The target was a pyridoxamine 5'-phosphate oxidase family protein from Propionibacteriaceae.

Target sequence: MAIPRDDFVRYVTDHPLGVVSTHDAERGPEAALLTLAPLPDGDVLFDTQVSSRKAHNLAADPRVALVIGTTEESSIQVEGTAAFPADAAEQRAWAAAYEARFPDSQAADAAFTIVRVHPHWLRHYIVGDTIHEGPVDWA

Starting minibinder sequence: SEDEEEILREIFREILFIFFSNDDNNKEAAEKFIKLLKKLLRQRDLSPSSEKVVERAIAILEAFADGGKFDIVRLFSIFNFN

Computed backbone of the complex, before any changes:
């Protein structure tokens, strides 16, 4: 059974540190620990330098995995698709949403871009509980 | 600049070292590093964005040295090198 959207959004809100995994054709999988800001629709934002390996990798291959939550008790694994802002207005809007969650970030600075991850598969692992996993089915 | 990025990376690494050290004196180490960062702000002509990063790093360290918990989420939201 899929994780409800509101539960996923709450989980990311409460556990904003996560690992983002991206892929390079030559170097293979790469991973980074960073802060994640959820949107009400279940998409997840993070910022990254425009010069980063993450930005380069996702521009070439938008498939992305997340591991959210670094606790001993639980985590959520995500398979999703990354998007960059289509224009400056969308960049400002996504940066504003990210900065609302992380006011110390400088996500609107020209050196950074905001990446929006659209989840399509989730796995919620809780120690000592049934694993809940499957395709995202949020209407 | 590339030079400023490396300065910020070294600051980030030192803060992580202070936090993840099993040293009983990590609050004292934080206080010493705060002094170094304040000196850096006075003596180095950093870009406005880099100055903000250093100022916010100082705030995290001051809260920790003053008895609070280390705010790792805030640290990662400030230092965006990943």
């Amino acid at each position: 059974m899929a994780i409800p959207r509101d539960d996923f959004v709450r989980y990311v809100t409460d556990h904003p540190l996560g690992v983002v995994s991206t892929h390079d054709a030559e170097r293979g999988p790469e991973a980074a620990l960073l802060t994640l800001a959820p949107l009400p629709d279940g998409d997840v934002l993070f910022d990254t330098q425009v010069s980063s390996r993450k930005a380069h990798n996702l521009a070439a291959d938008p498939r992305v995995a997340l591991v959210i939550g670094t606790t001993e008790e639980s985590s959520i694994q995500v398979e999703g698709t990354a998007a960059f802002p289509a224009d400056a207005a969308e960049q400002r809007a996504w940066a504003a949403a990210y900065e609302a969650r992380f006011p110390d970030s400088q996500a609107a600075d020209a050196a950074f871009t905001i990446v929006r991850v659209h989840p399509h598969w989730l796995r919620h692992y809780i120690v000592g509980d049934t694993i809940h996993e499957g395709p995202v089915d949020w209407a | 600049s590339e030079d400023e990025e490396e300065i910020l990376r070294e600051i980030f690494r030192e803060i992580l070292f202070i936090f993840f050290s099993n040293d009983d004196n990590n609050k004292e180490a934080a206080e010493k590093f705060i002094k170094l960062l304040k000196k850096l702000l006075r003596q180095r002509d950093l870009s406005p964005s880099s100055e903000k990063v250093v100022e916010r790093a100082i705030a995290i360290l001051e809260a920790f040295a003053d008895g609070g918990k280390f705010d790792i989420v805030r640290l990662f939201s400030i230092f965006n090198f990943n």

Nothing was measured in the laboratory; all structures and effects on binding are a model's predictions.

The first variant carried Val73→Pro in the binder's fourth helix, and predicted affinity decreased sharply. Valine had rested against the target's Pro16 and Leu17, but with proline the binder could not be placed reliably. Proline lacks the backbone NH that forms helical hydrogen bonds, so it may have distorted this helix. The starting design remained the running best.

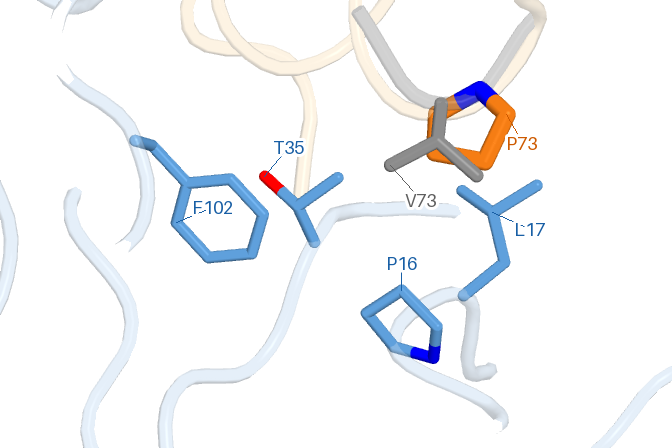
Val73→Pro, laid onto the earlier design's pose, with the old side chain gray, the new one orange and target Pro16, Leu17, Thr35 and Phe102 blue. In every panel, a dashed line is a polar contact in that particular model; the discussion ignores those that don't recur across predictions.

Glu5→Met in the first helix, together with Ser77→Leu in the fourth, made the modelled interaction much weaker. Glu5 had only grazed target Gln49, while Ser77 had sat against target Phe102. No dependable binding mode emerged. Leucine may have been too bulky for serine's place, although neither mutation was tested alone.

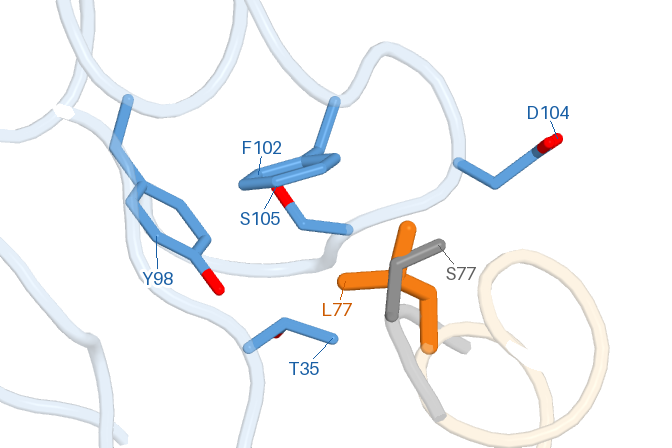
Ser77→Leu among target Thr35, Tyr98, Phe102, Asp104 and Ser105.

A variant combining Val53→Met in the third helix with Val73→Pro was predicted to bind far worse. Val53 had lightly brushed target Gln106, and the variant's position on the target was uncertain. Since the proline alone had caused a large loss, this said little about the methionine.

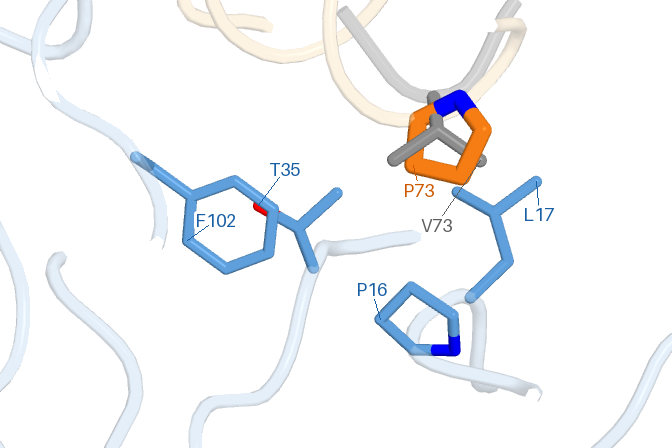
Val73→Pro near target Pro16, Leu17, Thr35 and Phe102.

Lys52→Arg, in the third helix, left predicted affinity about the same. Lysine had lain against target Gln106, whereas arginine kept the positive charge but hardly reached that residue. Close packing there seemed dispensable, and the running best kept its lysine.

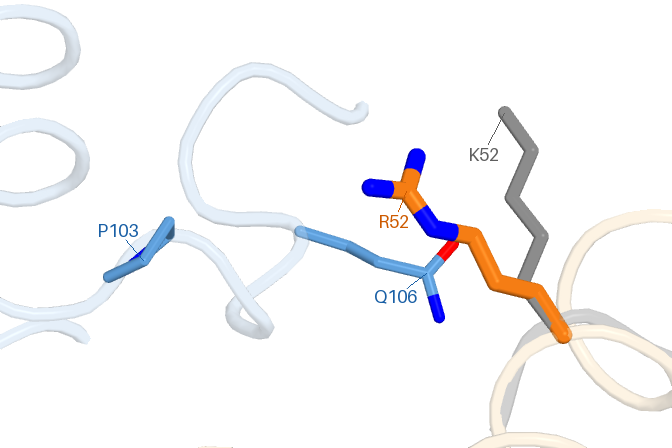
Lys52→Arg beside target Pro103 and Gln106.

Pairing Arg56→Val in the third helix with Ser77→Leu was expected to hurt badly. Arg56 had formed a salt bridge with target Asp104 and a hydrogen bond to its backbone, neither of which a valine side chain can supply. However, the variant gave no trustworthy complex, and the leucine could also have been responsible.

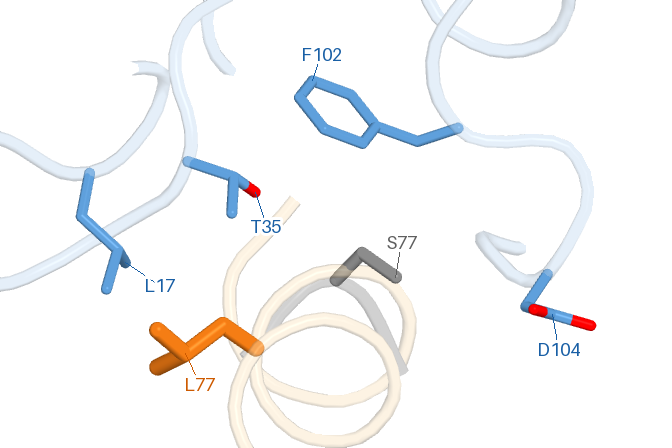
Ser77→Leu, laid onto the earlier design's pose, with target Leu17, Thr35, Phe102 and Asp104.

With Ser77→Lys and Asn82→Trp, the modelled interaction became far weaker. Asn82, the binder's last residue, had hydrogen-bonded to the backbone of target Leu33 and, through its own backbone, to target Thr48 and Lys54. The new contacts could not be established. Tryptophan may have dislodged this tail, or the long, charged lysine may have crowded target Phe102.

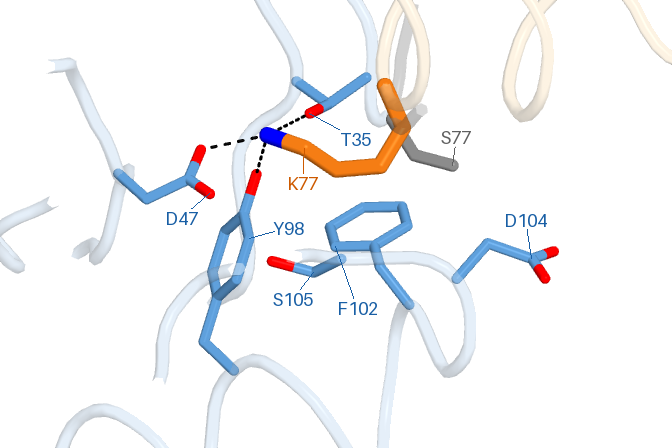
Ser77→Lys among target Thr35, Asp47, Tyr98, Phe102, Asp104 and Ser105.

Arg9→Ser, in the first helix, was predicted to be harmless but brought no gain. Arginine's faint contact with target Gln49 disappeared, as did the hydrogen bond from binder Asn82 to the backbone of target Leu33. Neither appeared essential, and the mutation was not carried forward.

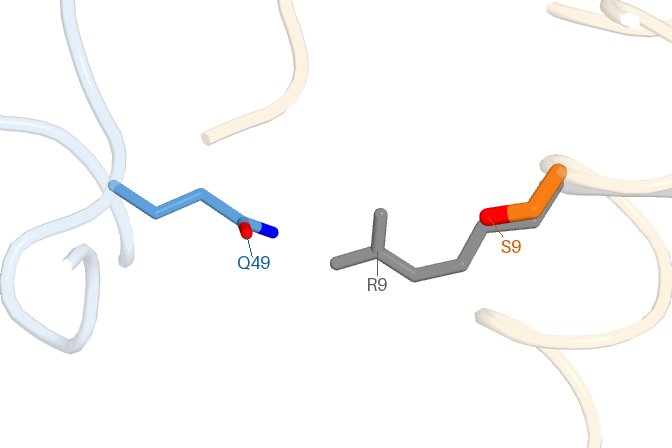
Arg9→Ser near target Gln49.

Phe76→Arg, in the fourth helix, was predicted to be very harmful. The aromatic ring had nestled against target Leu17 and Leu33, and with arginine the binder found no convincing position. A charged group is costly to bury against leucines, which suggested that this patch needed a hydrophobic partner.

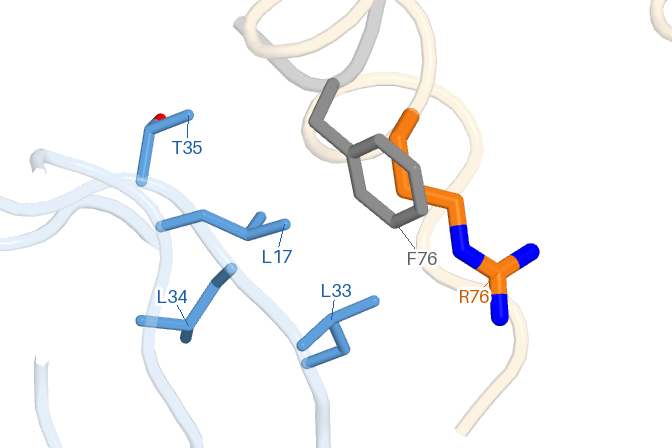
Phe76→Arg with target Leu17, Leu33, Leu34 and Thr35.

Next came Lys52→Asn with Ile72→Trp in the fourth helix, and predicted affinity decreased greatly. Lys52 had leaned on target Gln106, and Ile72 had just reached target Leu17. Without a reliable complex the cause stayed open, though the earlier tolerance of looser contact at binder position 52 cast some suspicion on the large tryptophan.

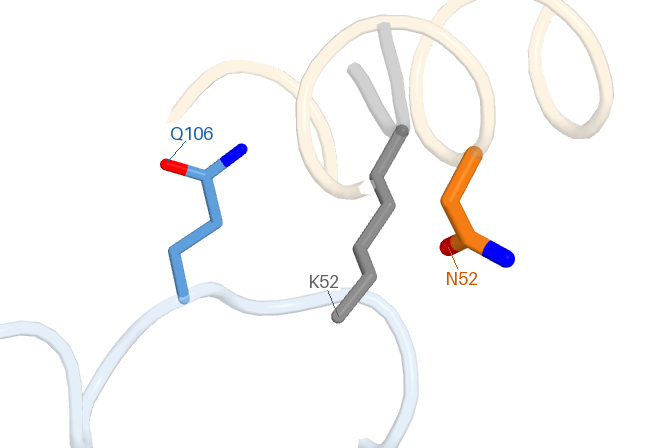
Lys52→Asn beside target Gln106.

Ser49→Leu, in the binder's third helix, made the modelled interaction stronger. Serine had offered only a backbone hydrogen bond to target Gln106. Leucine preserved that bond and added packing against target Gln106, Asp109 and Phe112, probably covering surface that serine was too small to reach. This variant became the running best.

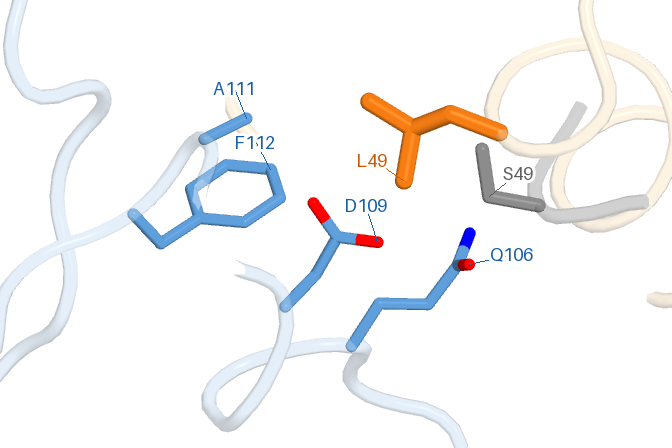
Ser49→Leu with target Gln106, Asp109, Ala111 and Phe112.

On this new background, Val73→Pro decreased predicted affinity. In the running best, valine touched target Pro16 and Phe102. Proline kept the former but exchanged the latter for target Leu17, and binder Asn80 stopped packing against target Asp47. That distant change was consistent with a disturbed fourth helix, and valine stayed.

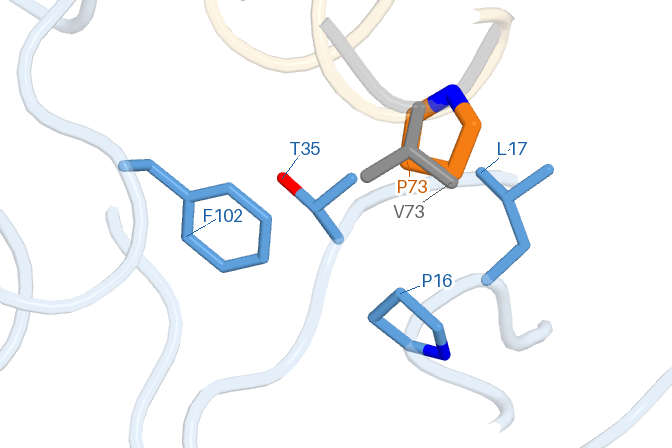
Val73→Pro with target Pro16, Leu17, Thr35 and Phe102.

The variant bearing Phe20→Val in the first helix and Val73→Pro was predicted to bind worse than the running best. Neither residue at binder position 20 had lasting contact with the target, while the proline retained target Pro16 and lost Phe102. Proline alone had already produced a loss, leaving the effect of Phe20→Val unclear.

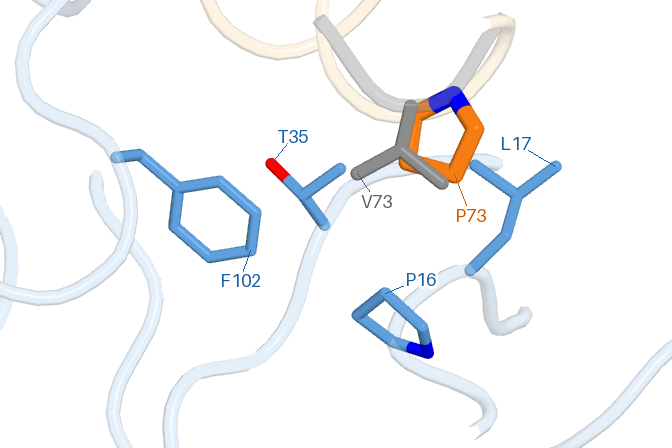
Val73→Pro alongside target Pro16, Leu17, Thr35 and Phe102.

Leu49→Phe with Phe81→Leu in the binder's tail left the modelled interaction essentially unchanged. Phe49 made the same backbone hydrogen bond as leucine and met the same target residues, Gln106, Asp109 and Phe112. Binder position 81 went from no persistent contact to a glancing one with target Gln49. The larger ring at position 49 seemed to add nothing, and neither mutation was kept.

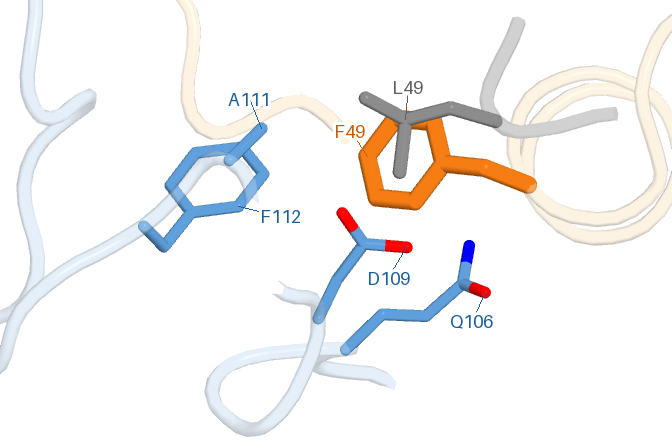
Leu49→Phe with target Gln106, Asp109, Ala111 and Phe112.

The loop mutations Ser21→Gln and Asn80→Pro together increased predicted affinity. Binder position 21 had no stable target contact before or after. Asn80 had hydrogen-bonded to target Asp47 and packed against both it and target Phe112, whereas proline kept only the Phe112 contact. These contacts did not explain the gain. Proline may have stiffened the tail in a useful shape, but its contribution was not isolated. Both mutations entered the running best.

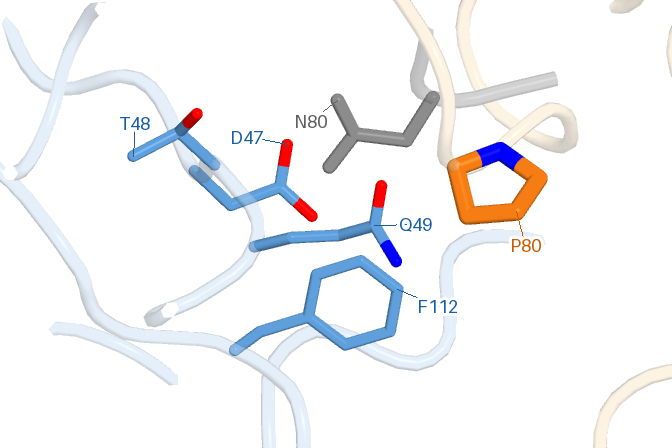
Asn80→Pro near target Asp47, Thr48, Gln49 and Phe112.

Val53→Met and Ala59→Gly, both in the third helix, were jointly predicted to be helpful. Where valine had skimmed target Gln106, the longer methionine reached target Phe112, and elsewhere binder Glu5 gained a hydrogen bond to target Gln49. Binder position 59 made no consistent contact with either residue in place. Methionine's flexible, nonpolar chain suits an aromatic ring, making it a plausible but unproven source of the gain. The pair was carried forward.

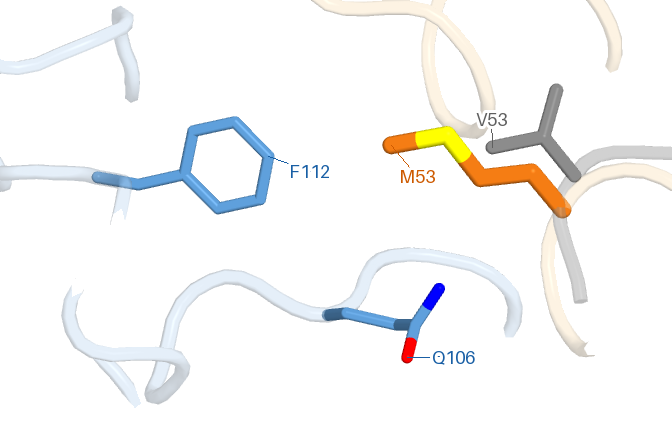
Val53→Met with target Gln106 and Phe112.

Ile72→Tyr on its own made the modelled interaction much weaker. Isoleucine's marginal contact with target Leu17 vanished, and tyrosine found no steady partner on the target. So small a change in contacts did not explain the size of the loss. As with the earlier tryptophan, a bulky aromatic ring may have upset the seating of the fourth helix within the binder.

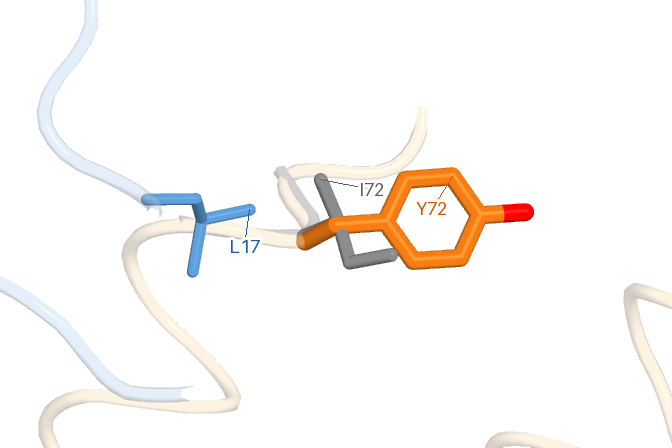
Ile72→Tyr near target Leu17.

With Leu46→Phe in a binder loop and Arg56→Lys, predicted affinity held about level. Position 46 had no regular target contact in either form, and lysine reproduced arginine's packing and salt bridge with target Asp104. Either positive side chain seemed adequate there, and the running best stayed as it was.

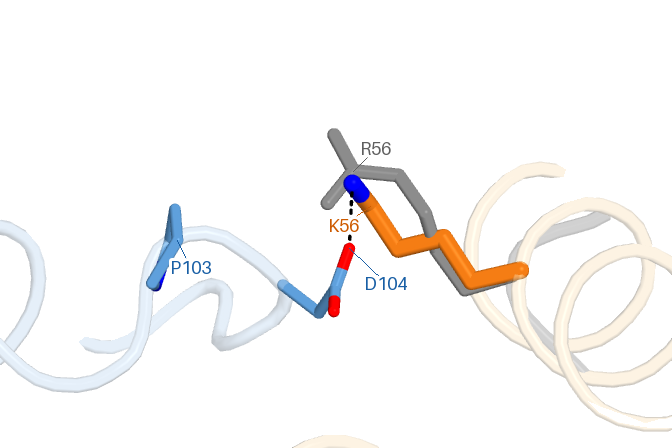
Arg56→Lys beside target Pro103 and Asp104.

The best design overall carried Ser21→Gln, Ser49→Leu, Val53→Met, Ala59→Gly and Asn80→Pro. It was predicted to bind far better than the starting design, with a confidently modelled interface.

Final sequence: SEDEEEILREIFREILFIFFQNDDNNKEAAEKFIKLLKKLLRQRDLSPLSEKMVERAIGILEAFADGGKFDIVRLFSIFPFN

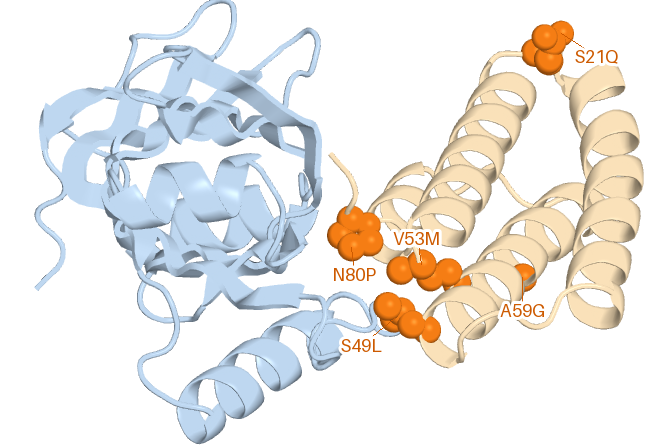
The final complex, with the target pale blue, the binder pale orange and side chains that differ from the start as orange spheres.

Against this target, the predictions favored nonpolar side chains around Phe112. The clearest case was leucine at binder position 49, where phenylalanine appeared comparable. Binder Met53 and Pro80 met the same target ring, although each arrived with a second mutation. The predictions also favored keeping binder Phe76 against target Leu17 and Leu33, and binder Val73 against target Pro16, Leu17 and Phe102, with the small binder Ser77 beside that last residue.

Among polar contacts, the favored design offered target Asp104 positive charges from binder Arg74 and from position 56, where arginine or lysine served, while binder Ile78 packed alongside. Hydrogen bonds linked binder Glu5 to target Gln49, the backbone of binder Leu49 to target Gln106, and binder Asn82 to target Leu33 and Lys54.

On the binder, the predictions disfavored proline at helical position 73, arginine in place of the hydrophobic Phe76, and tyrosine in place of Ile72. Tryptophan at 72 or 82, leucine or lysine at 77, valine at 56 and asparagine at 52 also warranted caution, though they were seen only in pairs of mutations.